Client: The target is a helix-turn-helix transcriptional regulator from Escherichia coli: MKGQTIKDVVMTINDVCELFNYTRRGVYKVMERHPDFPEPLARGHGVMLVWLKADVLAWYEIHKEELAKTRGGRGIKKCIHQK

The starting binder is a nanobody: EVQLLESGGGEVQPGGSLRLSCAASGFTVSEAAGSWYRQAPGKQREWVSTIFISGYIVYAESVKGRFTISRDNAKNTLYLQMSSLRAEDTAVYYCAANPARSRYHGFSGYGDFDYWGQGTLVTVKP

Backbone model:
Amino acid sequence: MKGQTIKDVVMTINDVCELFNYTRRGVYKVMERHPDFPEPLARGHGVMLVWLKADVLAWYEIHKEELAKTRGGRGIKKCIHQK
Amino acid sequence: EVQLLESGGGEVQPGGSLRLSCAASGFTVSEAAGSWYRQAPGKQREWVSTIFISGYIVYAESVKGRFTISRDNAKNTLYLQMSSLRAEDTAVYYCAANPARSRYHGFSGYGDFDYWGQGTLVTVKP
């Protein structure tokens, strides 16, 4: 196996937006509604939210159908492009 | 002025150990994500390990169980304890940091860091 990058192990808020097909605001709403959403590895003022990739993927597999229904037809991701 | 100064590199036999140090100035290591990277001759720089501001630690699979990242807030220094060294660990090792108020908001993903050390050479003899 070629050497890993940190992208293989963690996801940023932008990566989560892409996975969920949600805006950043949408992801924050998911976090508010789901106390079981994984705890970020880094948080604080001026610190980008980062998670273990495995934790987010495991959570996503459980909730992906619910997320698709509550998306409300917003299929265009804006998190990456709005930065 | 922010500076990162690596030390502790050298030659070692296979199976040996080394501890690398990265002395930081101009910011507090506990308020930054700190990382180690390495670059072997003719290869791209590869990620080794990261300690996040929270203290959570992640390792590349190739070093997991053999290397330990840590920091000493009193000495403002980031460490990489390497053990069970192999020939493929031969590389120049770099520390890198993203302080919380930096462009990357304290996250050191994708190899884009505000601050890098000059590197320290580790040679594991064949």

How does it sit?

Consultant: All structures and binding effects here are computed, not measured. Numbering is sequential along each chain rather than by an antibody scheme.

The binder's framework Trp47 and CDR2 residues Thr50, Phe52, Tyr56 and Val58 cover a nonpolar target surface that includes Ile6, Val9, Val10, Leu41, Val50 and Leu52. In CDR3, Phe107 joins that patch, His105 lies along the target's Gly46 to Met48 loop, and Tyr110 reaches target Lys7 and Asp15. Each step is compared with the reference, the best design so far.

Client: Would a variant with Y56L, Y59F and S108R bind less well than the start?

Consultant: Yes, far less well, by prediction. Binder Tyr56 rests on target Leu41 and Leu52, while binder Tyr59 and Ser108 only graze the surface. The variant cannot be placed reliably, so contacts cannot explain the loss or single out a substitution. The start remains the reference.

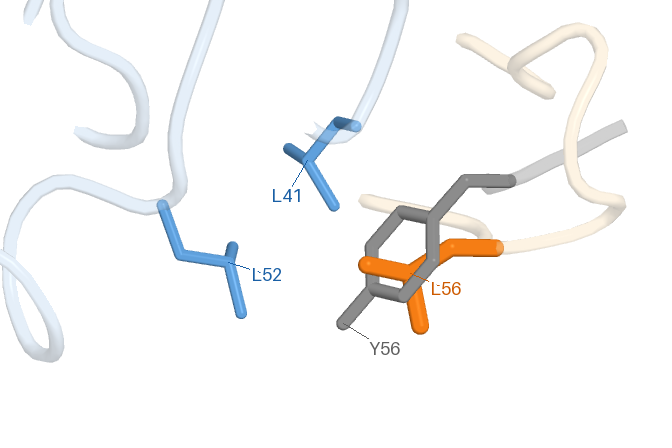
Y56L beside target Leu41 and Leu52, with the old side chain gray, the new one orange and target residues blue. Throughout, dashed lines are the polar contacts of just the one model drawn; the text follows the consensus of the predictions, so the two can differ.

Client: What's the binding verdict on A100V?

Consultant: Indifferent: no real change is predicted. This CDR3 alanine skims target Gly46 and Val47, and valine adds only a brush with target His45, probably burying little more surface. Binder Phe52 loses contact with target Val10. Alanine stays.

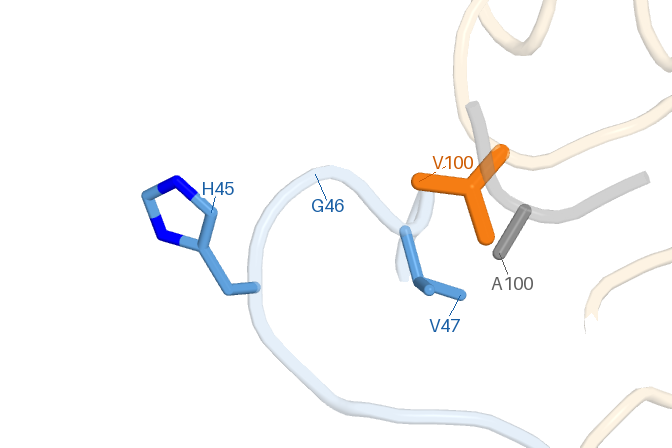
A100V near target His45, Gly46 and Val47.

Client: Is G109D deleterious to binding?

Consultant: No, it is predicted to be advantageous. The CDR3 glycine hardly reaches target Ile6. Aspartate hydrogen-bonds to target Thr12, Asn14 and the Gln82 backbone, rests against target His81, and bonds through its own backbone to target Lys7. A short carboxylate seems to suit this cluster of hydrogen-bond donors. Although binder Tyr110 comes off target Lys7, G109D enters the reference.

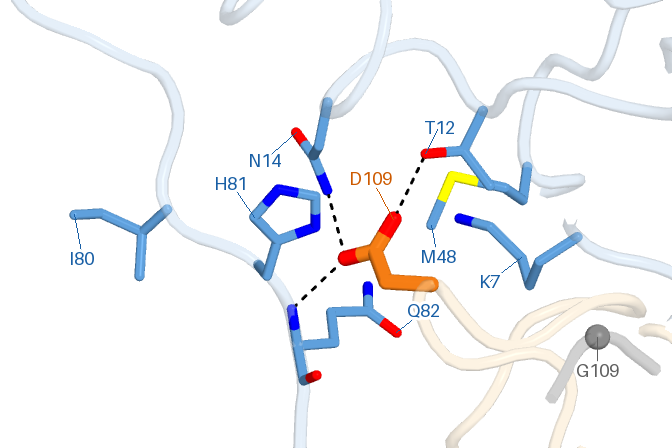
G109D among target Lys7, Thr12, Asn14, His81 and Gln82, with the old binder laid onto the new pose.

Client: Would H105W help or hurt the interaction?

Consultant: Hurt, as modelled. Binder His105 hydrogen-bonds to the backbone of target Gly46 and pairs main chains with target Met48. Tryptophan leans on target Gly46 and Val47 but makes neither bond, suggesting that its bulk spoils the alignment with this loop. Histidine stays.

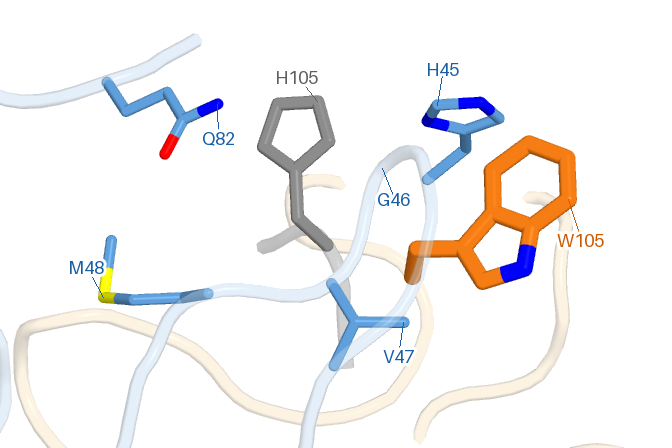
H105W against target Gly46, Val47 and Met48.

Client: Suppose Y56F, V58D and S108M were introduced. What would happen to binding?

Consultant: It is expected to weaken greatly, so none is kept. In the reference, binder Tyr56 covers target Leu41 and Leu52, binder Val58 meets target Val9, and binder Ser108 grazes target Thr12. A charge beside that target valine could be costly, but the variant has no dependable pose, and the cause stays open.

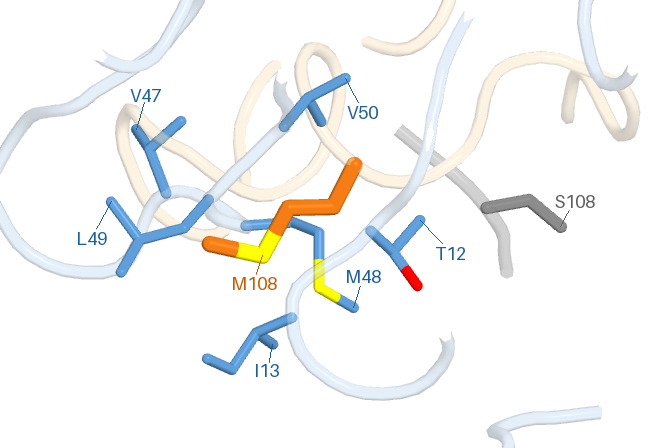
S108M near target Thr12, Met48 and Val50, with the variant laid onto the earlier design's pose.

Client: Would the V58I, A100N and H105Q variant bind less well than the reference?

Consultant: Yes, less well in the prediction. Ile58 adds target Ile6 to its contact with Val9, and binder Asn100 stays peripheral. Gln105 gives up histidine's hold on the target loop, and the pose shifts. That lost hold may matter, but the effects cannot be separated. The reference stands.

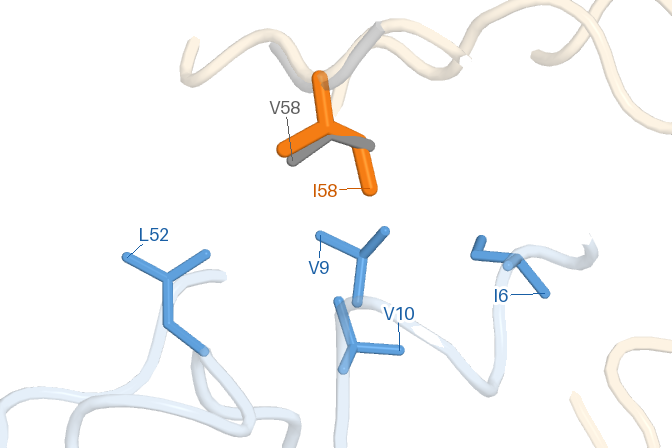
V58I beside target Ile6, Val9 and Val10.

Client: What's the verdict on F107V?

Consultant: Unfavorable: weaker predicted binding. The CDR3 ring spans target Ile6, Val10, Thr12, Met48 and Val50, whereas valine makes no lasting contact. It is apparently too short to reach this largely hydrophobic patch. Binder His105 and Asp109 lose contacts too, and phenylalanine is retained.

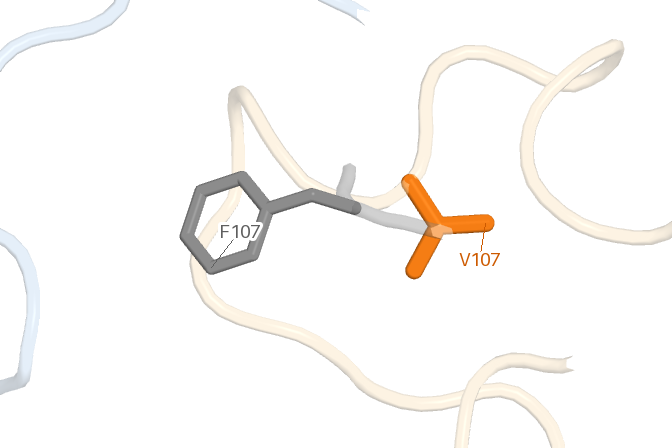
F107V, with the old binder laid onto the new pose and no target residue close enough to draw.

Client: Is Y56G deleterious?

Consultant: No, it is computed to be advantageous, and it joins the reference. Glycine gives up the ring's packing on target Leu41 and Leu52. However, binder Ser54 switches its hydrogen bond from the backbone of target Leu41 to that of Arg43, and binder Val58 gains target Val10. Removing the ring may let CDR2 settle more comfortably.

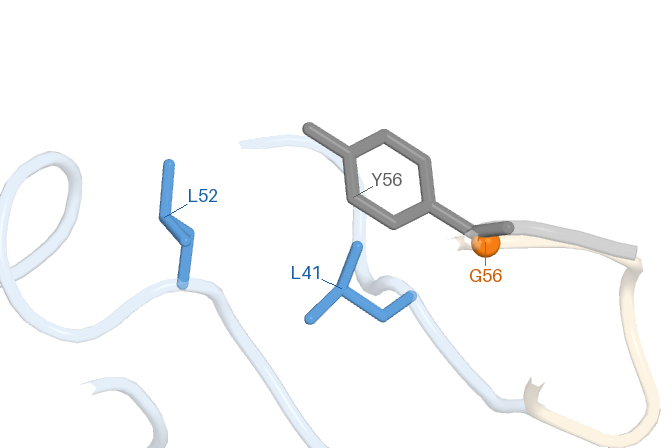
Y56G beside target Leu41 and Leu52.

Client: Would D109E help or hurt?

Consultant: Hurt, and badly, in the prediction. Glutamate forms a salt bridge with target Lys7 but abandons aspartate's hydrogen bonds to target Thr12, Asn14 and Gln82. The charge is identical, so the extra methylene probably carries the carboxylate beyond its partners. Aspartate stays.

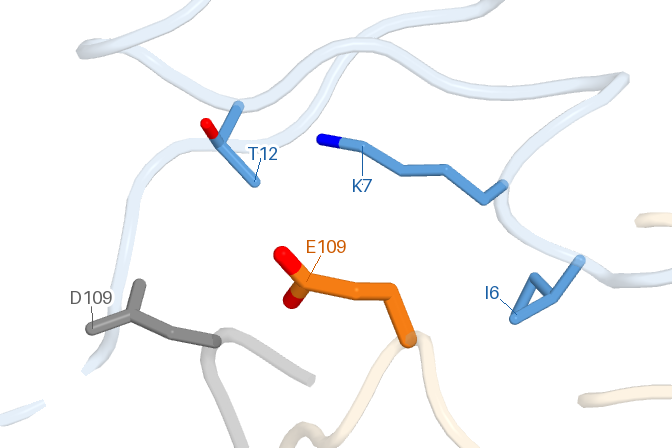
D109E near target Ile6, Lys7 and Thr12, with the old binder laid onto the new pose.

Client: Suppose Y110L were introduced. What would happen?

Consultant: Predicted binding would weaken. Binder Tyr110 now rests on target His81, while leucine merely brushes target Lys7. Neighboring Asp109 also loses its bond to the target's Gln82 backbone, so the ring may help steady the target's C-terminal tail. The substitution is dropped.

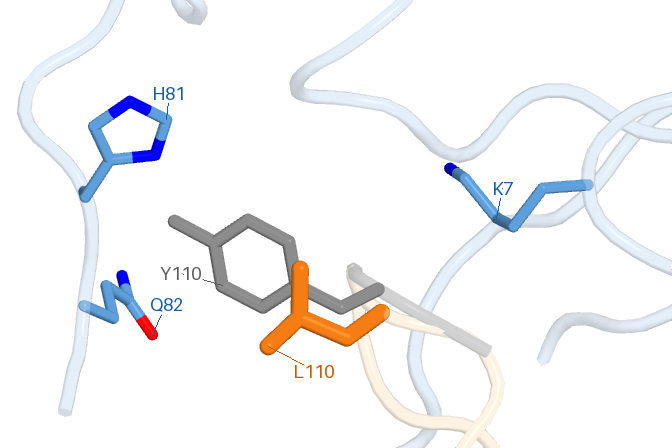
Y110L near target Lys7, His81 and Gln82.

Client: Would a variant with G56I, H105S and S108F bind less well?

Consultant: Yes, far less well as computed. Ile56 gains packing on target Leu41, but Ser105 loses the bonds to target Gly46 and Met48, and binder Phe108 finds no stable partner. The pose moves, and binder Ser54 returns from target Arg43 to Leu41. The blame cannot be apportioned, and none is kept.

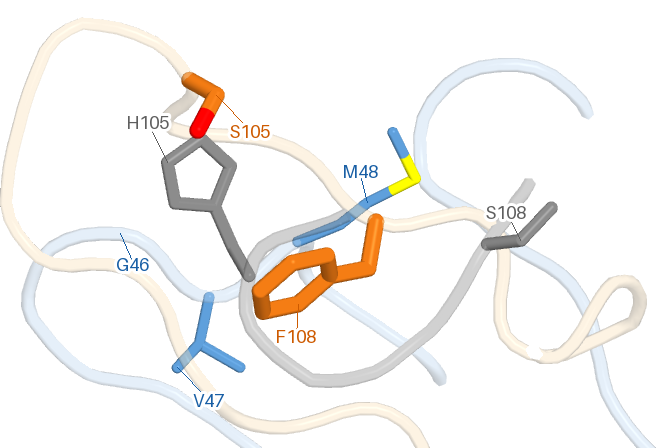
H105S and S108F near target Gly46, Val47 and Met48, with the old binder laid onto the new pose.

Client: What's the binding verdict on S54N?

Consultant: Indifferent: the modelled binding hardly changes. Asparagine preserves this CDR2 serine's hydrogen bond to the target's Arg43 backbone, and its added contact with target Ala42 brings no evident benefit. The reference is unchanged.

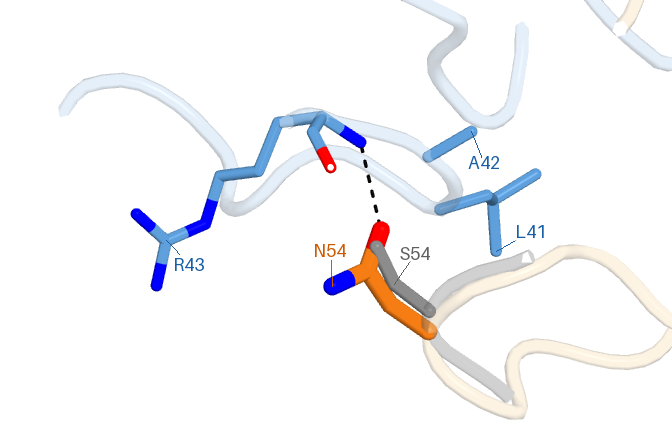
S54N beside target Leu41, Ala42 and Arg43.

Client: With Gly56 now in the binder, is H105W deleterious?

Consultant: Yes, it is again predicted to be deleterious, and is left out. Tryptophan touches target Gly46 and Val47 but forfeits the bonds to the target's Gly46 and Met48 backbones. The same loss in both backgrounds points to a local misfit.

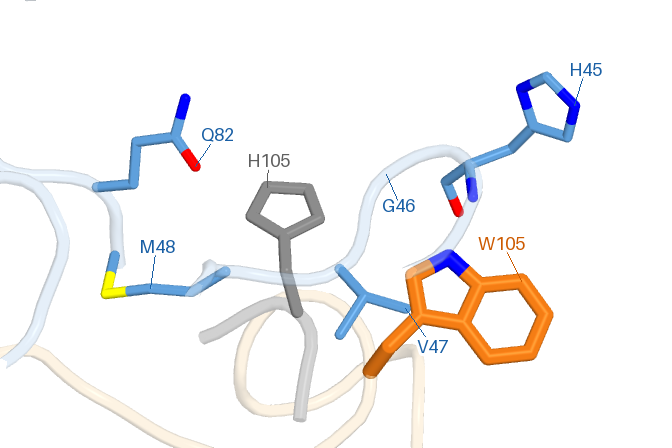
H105W in the Gly56 binder, beside target Gly46, Val47 and Met48.

Client: Would F52Y help or hurt?

Consultant: Hurt severely, the predictions say. Tyrosine keeps this CDR2 ring's contacts with target Leu41, Ala42 and Val50 but loses Val10. Farther away, binder Asp109 loses its bonds to target Lys7 and Thr12. A hydroxyl is plausibly hard to accommodate in such nonpolar surroundings, and the disturbance seems to reach CDR3. Phenylalanine stays.

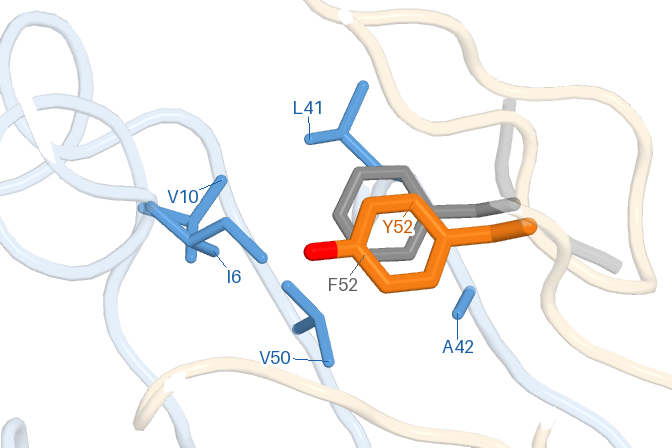
F52Y among target Val10, Leu41, Ala42 and Val50.

Client: Suppose S54G, S102G and D112N were introduced. What would happen?

Consultant: Binding is expected to improve, and all three enter the reference. Gly54 gives up serine's bond to target Arg43, but binder Ile53 and Gly56 now pair main chains with target Arg43 and Leu41, respectively. Binder His105 loses its bond to target Gly46. CDR3 positions 102 and 112 have no persistent target contact before or after. A closer CDR2 fit is a reasonable explanation, though no variant isolates S54G.

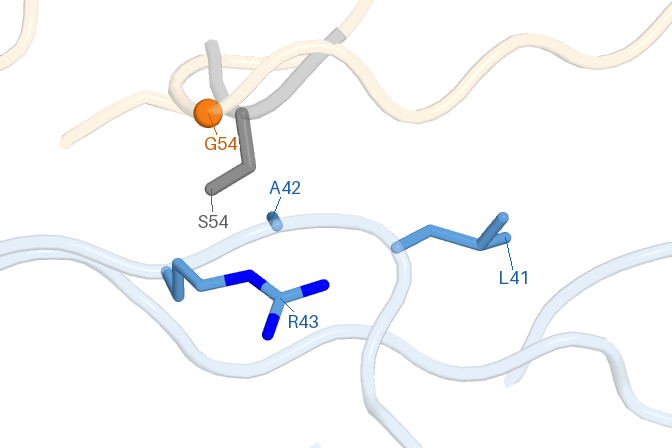
S54G beside target Leu41, Ala42 and Arg43.

Client: Would the F52L variant bind less well than this reference?

Consultant: Yes, far less well by prediction, so it is set aside. Leucine holds target Leu41, Ala42 and Val50 but misses Ile6 and Val10. As with tyrosine, binder Asp109 loses its bonds to target Lys7 and Thr12. Hydrophobicity alone seems insufficient without the phenyl ring's shape and reach.

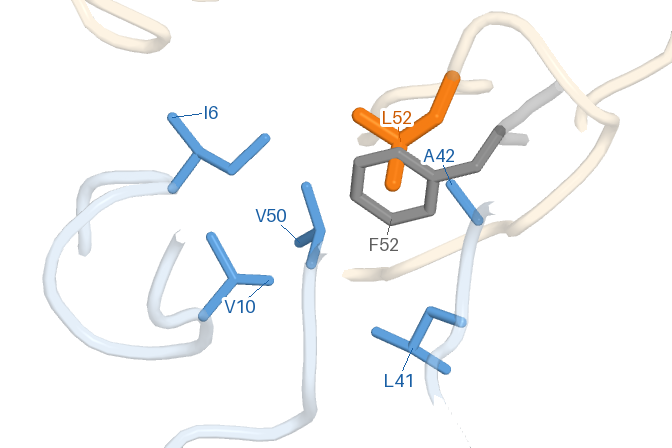
F52L among target Ile6, Val10, Leu41, Ala42 and Val50.

Client: What's the verdict on G56W, A100M and Y110N together?

Consultant: Unfavorable: much weaker computed binding. Trp56 lies against target Leu41 and bonds to its backbone, and Met100 reaches target Val47. Yet CDR2's main-chain pairing is gone, and Asn110 lacks tyrosine's bond to the target's Gln82 backbone. Crowding in CDR2 is plausible but not isolated. The reference holds.

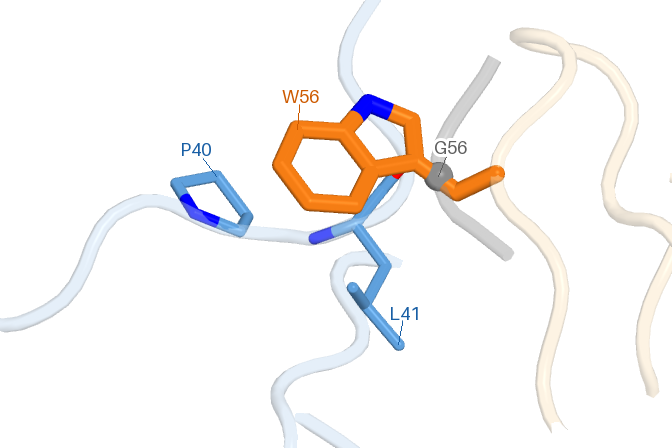
G56W beside target Pro40 and Leu41.

Client: Is the combination of Y104T, H105D and D109L deleterious?

Consultant: Yes, strongly so in the prediction. Thr104 loses tyrosine's backbone bond to target Gln82, and Asp105 loses the pairing with target Met48. Leu109 trades aspartate's polar network for contact with target Ile6, while binder Phe107 slips off target Val10 and Thr12. Much of CDR3 appears to disengage, and any of the three could contribute. None is carried forward.

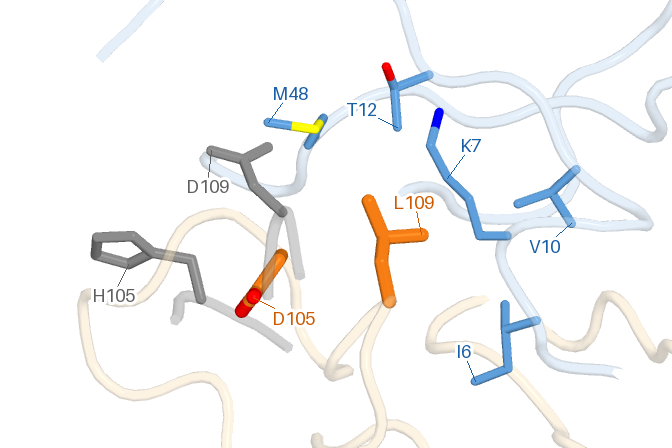
D109L and H105D near target Ile6, Lys7, Thr12 and Met48, with the old binder laid onto the new pose.

Client: Which design ranks best overall?

Consultant: The one carrying S54G, Y56G, S102G, G109D and D112N. It is predicted to bind far better than the start, with a confidently modelled interface: EVQLLESGGGEVQPGGSLRLSCAASGFTVSEAAGSWYRQAPGKQREWVSTIFIGGGIVYAESVKGRFTISRDNAKNTLYLQMSSLRAEDTAVYYCAANPARGRYHGFSDYGNFDYWGQGTLVTVKP

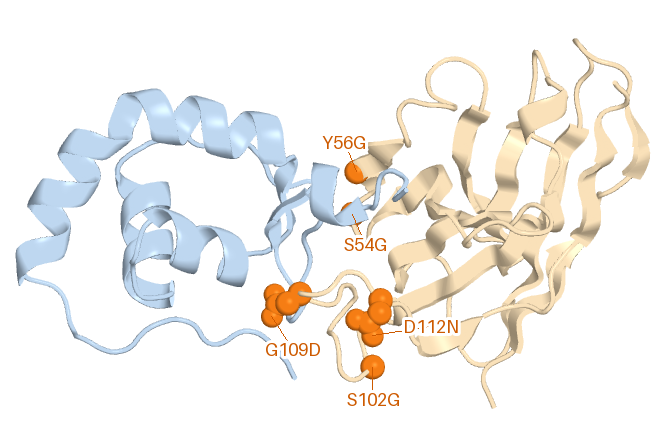
The final complex, with the target pale blue, the binder pale orange and side chains that differ from the start as orange spheres.

Client: What does this target want from a binder?

Consultant: The predictions favor phenylalanine at binder positions 52 and 107, covering the target's hydrophobic patch around Ile6, Val10 and Val50. Binder Trp47, Thr50 and Val58 flank them, though none is varied alone.

At the polar edge, they favor aspartate at binder position 109, facing target Thr12, Asn14 and Gln82, with tyrosine beside it at 110. Histidine at binder position 105 suits the pairing with target Met48. In CDR2, glycine at 56, and possibly at 54, seems to let the backbone approach target Leu41 to Arg43.

They disfavor tyrosine or leucine at binder position 52, tryptophan at 105, valine at 107, the longer acid at 109, leucine at 110 and probably bulk at 56. Here, extra packing or a new salt bridge appears a poor trade for well-placed hydrogen bonds.